# Shaping a nanobody against a Pseudomonas carrier domain-containing protein

The target, a carrier domain-containing protein from Pseudomonas: MKEQILGIIYNAIENENHSLAQPISLEKGENTALYGVGGVLDSMSLVSIVIDVEQMIEEQLGVKMTLVNDSAMSPKRSPFQSVNTFANYILELNAQVSHGR

The starting nanobody: QVQLVESGGGVVQPGRSLRLSCAASGFPFGYFPMGWYRQAPGKQRELVASISNPDGGTNYADSVKGRFTISRDNSKNTMYLQMNSLKPEDTAVYYCAKDNYRRPGEGAYWGQGTQVTVSS

The site lies mainly on two helical stretches of the target, E3 to H18 and D52 to Q60, with a loop around L26 alongside. The nanobody, or binder, offers three variable loops, CDR1, CDR2 and CDR3. Residues are numbered sequentially along each chain, not by an antibody scheme.

Every structure and binding effect here is computed rather than measured. Each variant is made from the running best, initially the starting nanobody, and compared with it.

## CDR3 and CDR1 against the helices

Is the Y101H variant worse at binding the target than the running best? Yes, it is predicted to be worse. In CDR3, Y101 rests against the target's N11 and M56 and hydrogen-bonds to E59. Histidine is smaller and more polar, and may not span these partners, though the modelled complex is too uncertain to show its contacts.

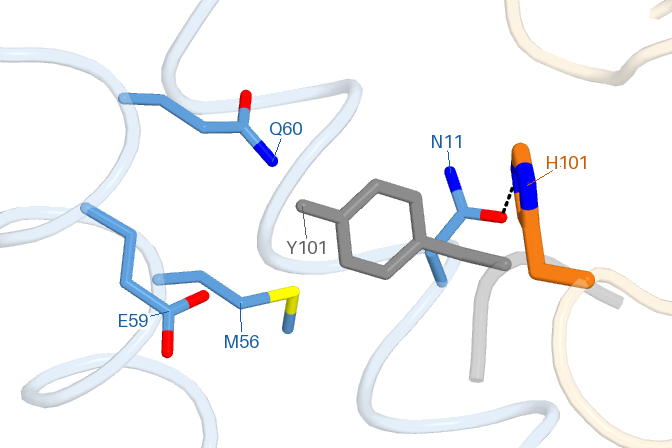
Y101H beside target residues N11, M56, E59 and Q60, with the old side chain in gray, the new one in orange and the target's residues in blue. These views use one predicted model apiece and draw its polar contacts as dashes; the text counts only contacts that most of the models share.

Is the P33N variant a weaker or stronger partner for the target? Stronger, the prediction suggests, and it becomes the running best. P33 in CDR1 only grazes the target's N11, and asparagine makes no lasting contact, so the contacts do not explain the gain. Removing proline's backbone constraint may let the loop settle differently.

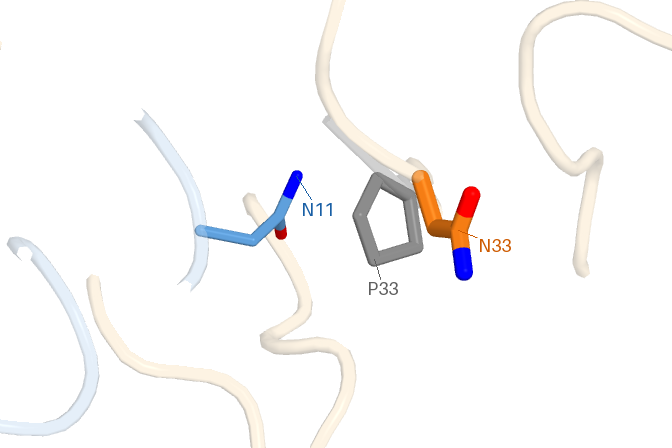
P33N beside the target's N11.

Does Y101F improve complementarity at the interface? No, predicted binding worsens. In the running best, Y101 lies against the target's N11, M56 and Q60 and hydrogen-bonds to E59. Phenylalanine retains N11 and M56 but loses the other contacts. Since it lacks only the hydroxyl, that group appears to matter.

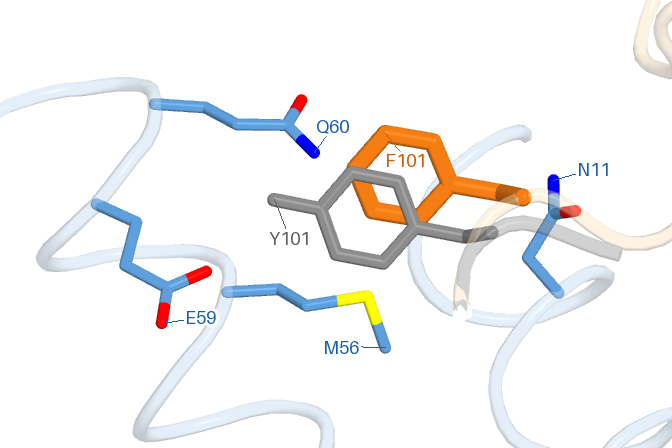
Y101F with the target's N11, M56, E59 and Q60.

Should the Y31I variant bind the target worse than the running best? Yes, it is expected to bind far worse. Y31 in CDR1 lies across the target's E3, L6, G7 and Y10, hydrogen-bonding to E3 and, through its own backbone, to N11. The isoleucine variant cannot be placed reliably. A flat ring probably suits the helix surface left open by G7 better than a short, branched side chain does.

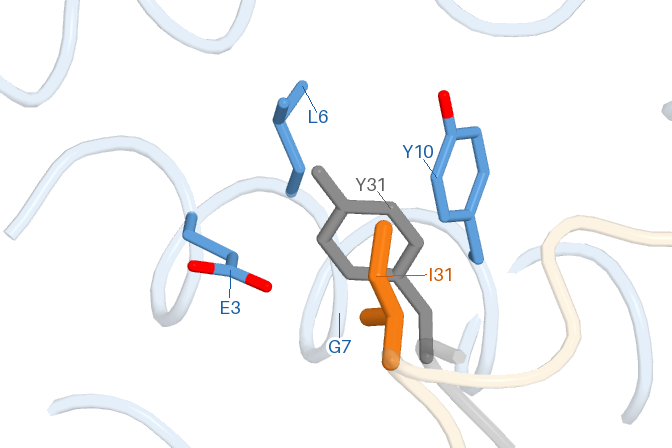
Y31I with the target's E3, L6, G7 and Y10.

Should Y31P be considered a gain-of-binding variant? No, it shows a large predicted loss. Of tyrosine's contacts, proline keeps only the packing against the target's Y10, and the hydrogen bonds to E3 and N11 disappear. Its small ring seems unable to cover the same stretch of helix.

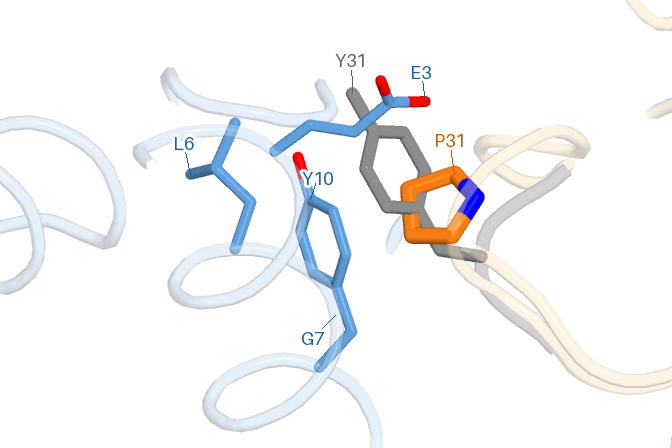
Y31P with the target's E3, L6, G7 and Y10.

## CDR3 and the polar stretch from N11 to H18

Is the R103N variant worse at binding than the running best? No, it is computed to be about equivalent, and the change is not carried forward. Neither residue at this CDR3 position holds a steady contact with the target, which may be why removing the positive charge matters little even near an acidic surface.

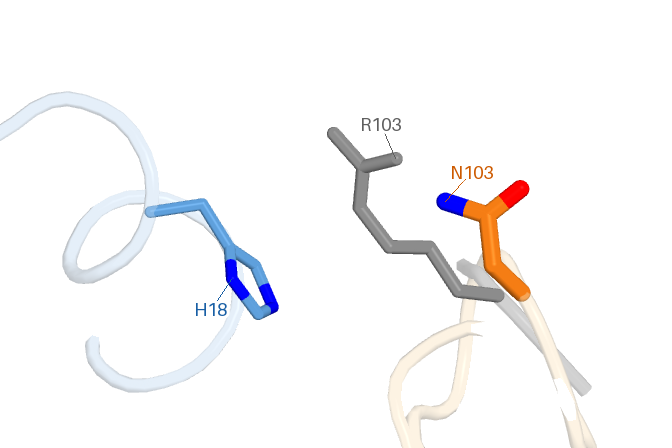
R103N with the target's H18.

Is the Y109R variant a weaker or stronger partner? Apparently neither, as modelled, so tyrosine stays. At the end of CDR3, Y109 hydrogen-bonds to the target's E14, and arginine forms a salt bridge there instead. E14 already pairs with the binder's K98, so another positive partner may add little.

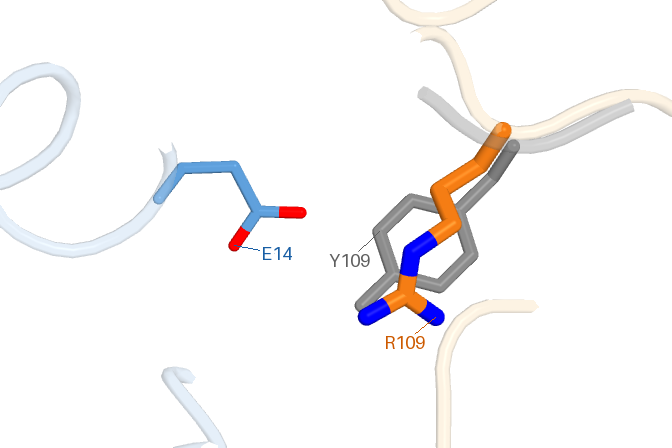
Y109R beside the target's E14.

Does A108S improve complementarity with the target? No, predicted binding is essentially unchanged, and alanine stays. A108 in CDR3 brushes the target's E14 and H18, while serine brushes only H18. The hydrogen bond from the binder's N100 to the target's N15 also disappears, which suggests that this bond contributes little.

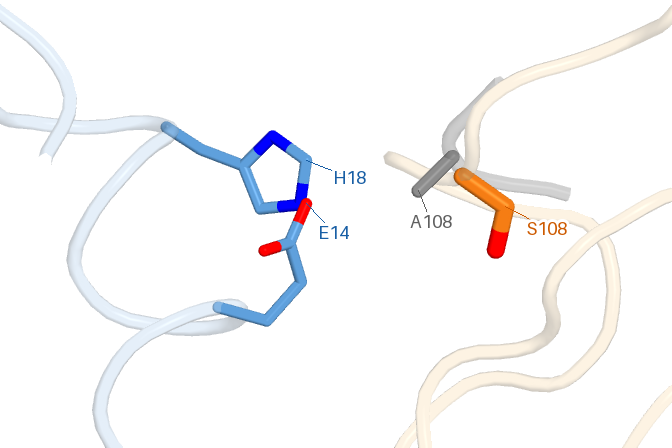
A108S with the target's E14 and H18.

Would the Y101S variant be expected to bind worse than the running best? Yes, the prediction is worse. Serine hydrogen-bonds to the target's N11 through both side chain and backbone, but gives up tyrosine's packing and its bond to E59. Nearby, the binder's R102 now leans on the target's M56, and the binder's R103 replaces N100 in bonding to the target's N15. These new contacts apparently do not make up for the tyrosine.

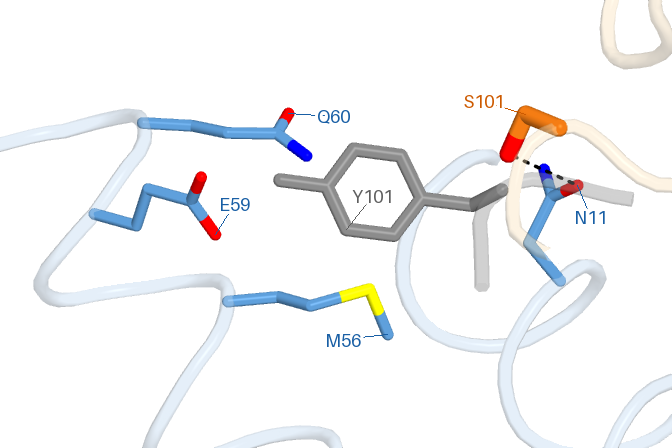
Y101S with the target's N11, M56, E59 and Q60.

## The Y10 patch and the acidic helix

Does P28W count as a gain-of-binding variant? No, it is predicted to bind far worse. P28 in CDR1 nestles against the target's Y10 and L26, whereas the tryptophan variant has no dependable modelled position. The patch may lack room for so large a ring, or the loop may need proline's rigidity.

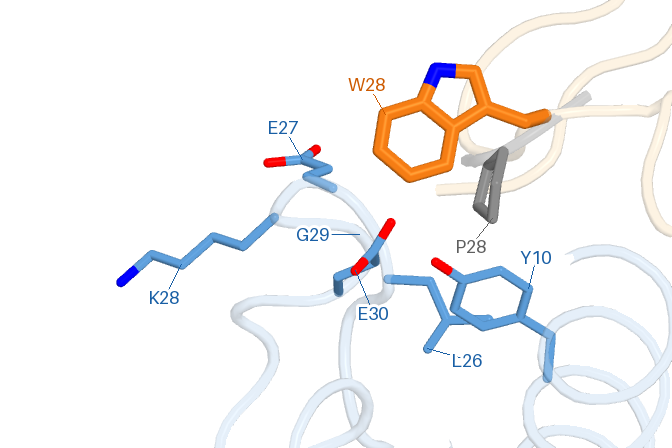
P28W with the target's Y10, L26, E27, K28, G29 and E30.

Is the R102G variant worse at binding than the running best? Yes, by a large computed margin. R102 in CDR3 forms salt bridges with the target's D52 and E59. Glycine has no side chain to pair with them, and the binder's placement becomes uncertain. Lost charge pairing is the likely cause, though a more flexible loop could contribute.

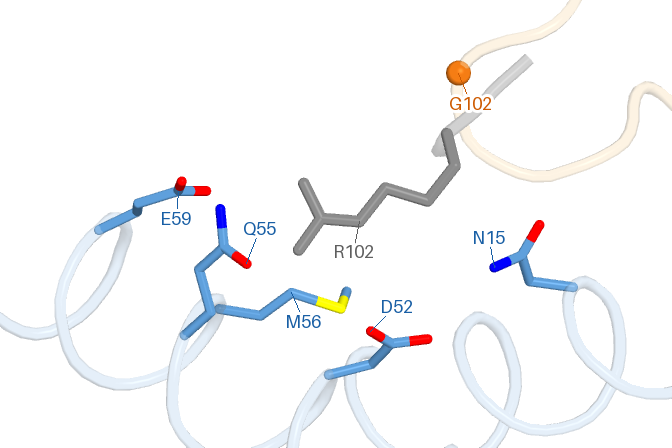
R102G with the target's N15, D52, Q55, M56 and E59.

Is the N100V variant a weaker or stronger partner? Weaker, it appears from the prediction. N100 in CDR3 hydrogen-bonds to the target's N15, while valine finds no stable contact. The binder shifts, and its Y101 loses the target's N11, M56 and E59. The binder's R102 gains a bond to N15, but its D99 comes close to the target's E14, bringing negative charges together. Since A108S shed the same N100 bond without evident cost, the rearrangement is the likelier explanation.

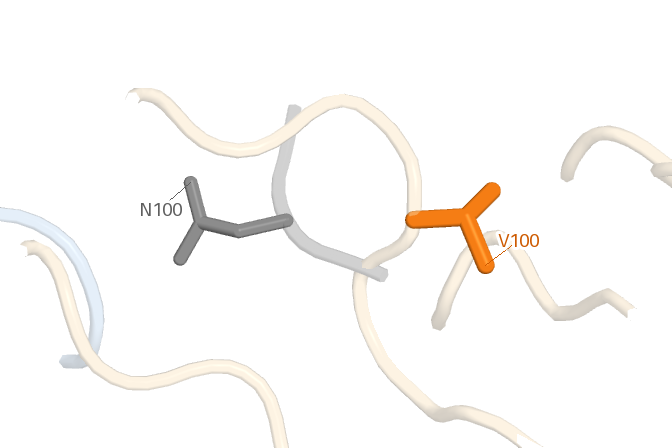
N100V, with the old binder laid onto the new pose and no target residue close enough to be drawn.

Does Y31T improve the fit at the interface? No, predicted binding worsens greatly. Threonine has a hydroxyl, but is probably too short to reach the target's E3 while covering L6, G7 and Y10 as tyrosine does. No trustworthy arrangement emerges to confirm this. Together with isoleucine and proline, it points to a need for a large, flat side chain in this part of CDR1.

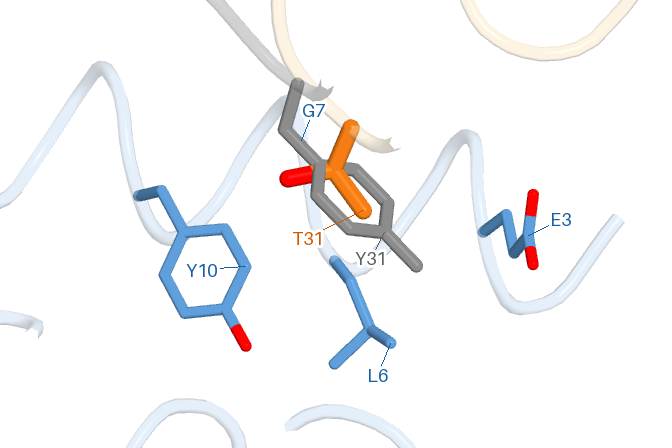
Y31T with the target's E3, L6, G7 and Y10.

Should the Y101R variant bind less well than the running best? Yes, it is predicted to bind worse. Arginine could in principle pair with the target's E59, yet it only skims N11 and Q60, giving up tyrosine's packing and hydrogen bond. A complementary charge seems of little use unless the geometry brings it to its partner.

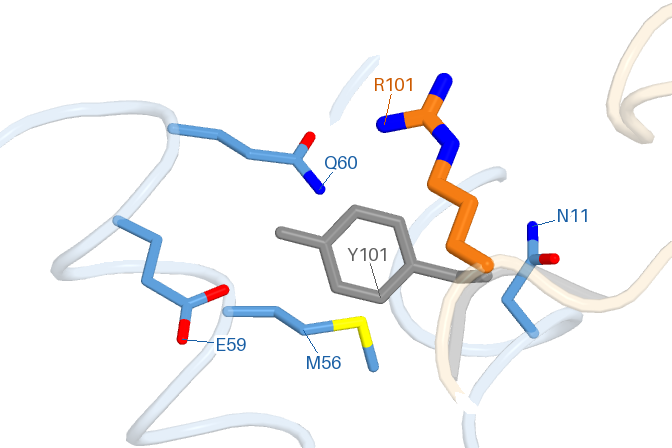
Y101R with the target's N11, M56, E59 and Q60.

## CDR2 and the rim at H18

Should N53Y be considered a gain-of-binding variant? Yes, it gains predicted binding and becomes the running best. N53 in CDR2 has no persistent contact with the target. Tyrosine lies against the target's G7 and hydrogen-bonds to Q60 and to the backbone of Q4 and I8. The binder's P54 also settles against Q60, while its N100 lets go of the target's N15. The gain plausibly comes from a longer side chain that links CDR2 to both helices.

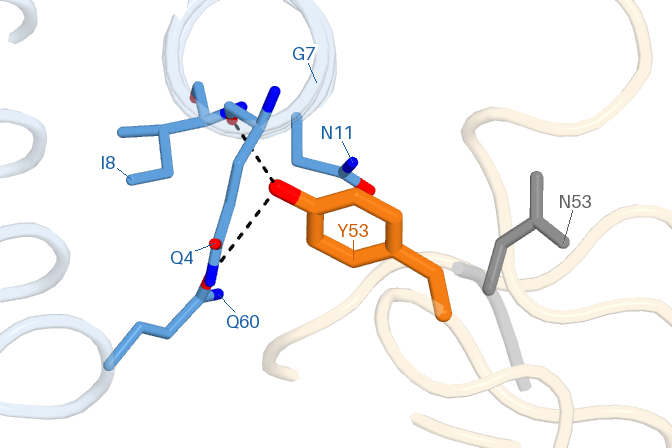
N53Y with the target's Q4, G7, I8, N11 and Q60.

Does G107Y improve complementarity at the interface? Yes, modelled binding improves, and the change is kept. G107 in CDR3 makes no steady contact, whereas tyrosine rests against the target's H18. An aromatic ring is a good partner for histidine, and probably extends the buried surface at this edge of the site.

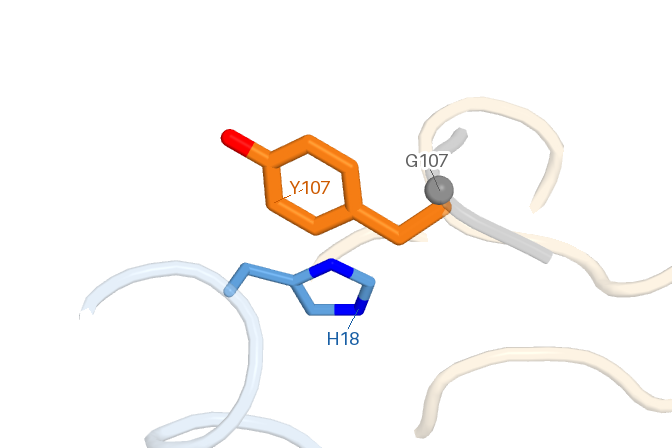
G107Y beside the target's H18.

## The whole interface

The best design overall carries P33N, N53Y and G107Y. It is predicted to bind far better than the starting nanobody, and its interface is modelled with confidence.

Its sequence: QVQLVESGGGVVQPGRSLRLSCAASGFPFGYFNMGWYRQAPGKQRELVASISYPDGGTNYADSVKGRFTISRDNSKNTMYLQMNSLKPEDTAVYYCAKDNYRRPGEYAYWGQGTQVTVSS

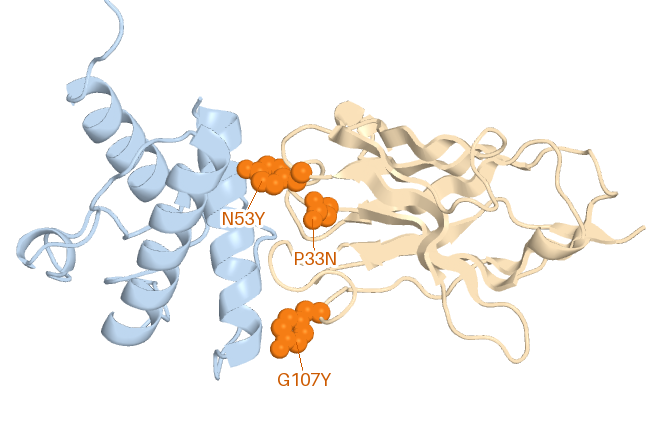
The final complex, with the target in pale blue, the binder in pale orange and the side chains introduced by P33N, N53Y and G107Y as orange spheres.

The predictions favor a binder that lays aromatic rings along the target's helices and places positive charges where they reach its acids. In CDR1, that means compact P28 against the target's Y10 and L26, and Y31 across the surface around G7. In CDR3, it means R102 pairing with the target's D52 and E59, and Y101 supplying both a ring for N11 and M56 and a hydrogen bond, which in the final design goes to Q60. The binder's F32 and K98 also contact the first helix, though no variant tests them.

Predicted gains come from tyrosines at binder positions 53 and 107, which previously had no steady contact, and from asparagine at 33, for reasons the contacts leave open. The changes tried at 103, 108 and 109 make little difference. The predictions argue against smaller, nonaromatic residues at 31, tryptophan at 28, valine at 100, stripping the side chain from 102, and replacing Y101, even with a residue as similar as phenylalanine.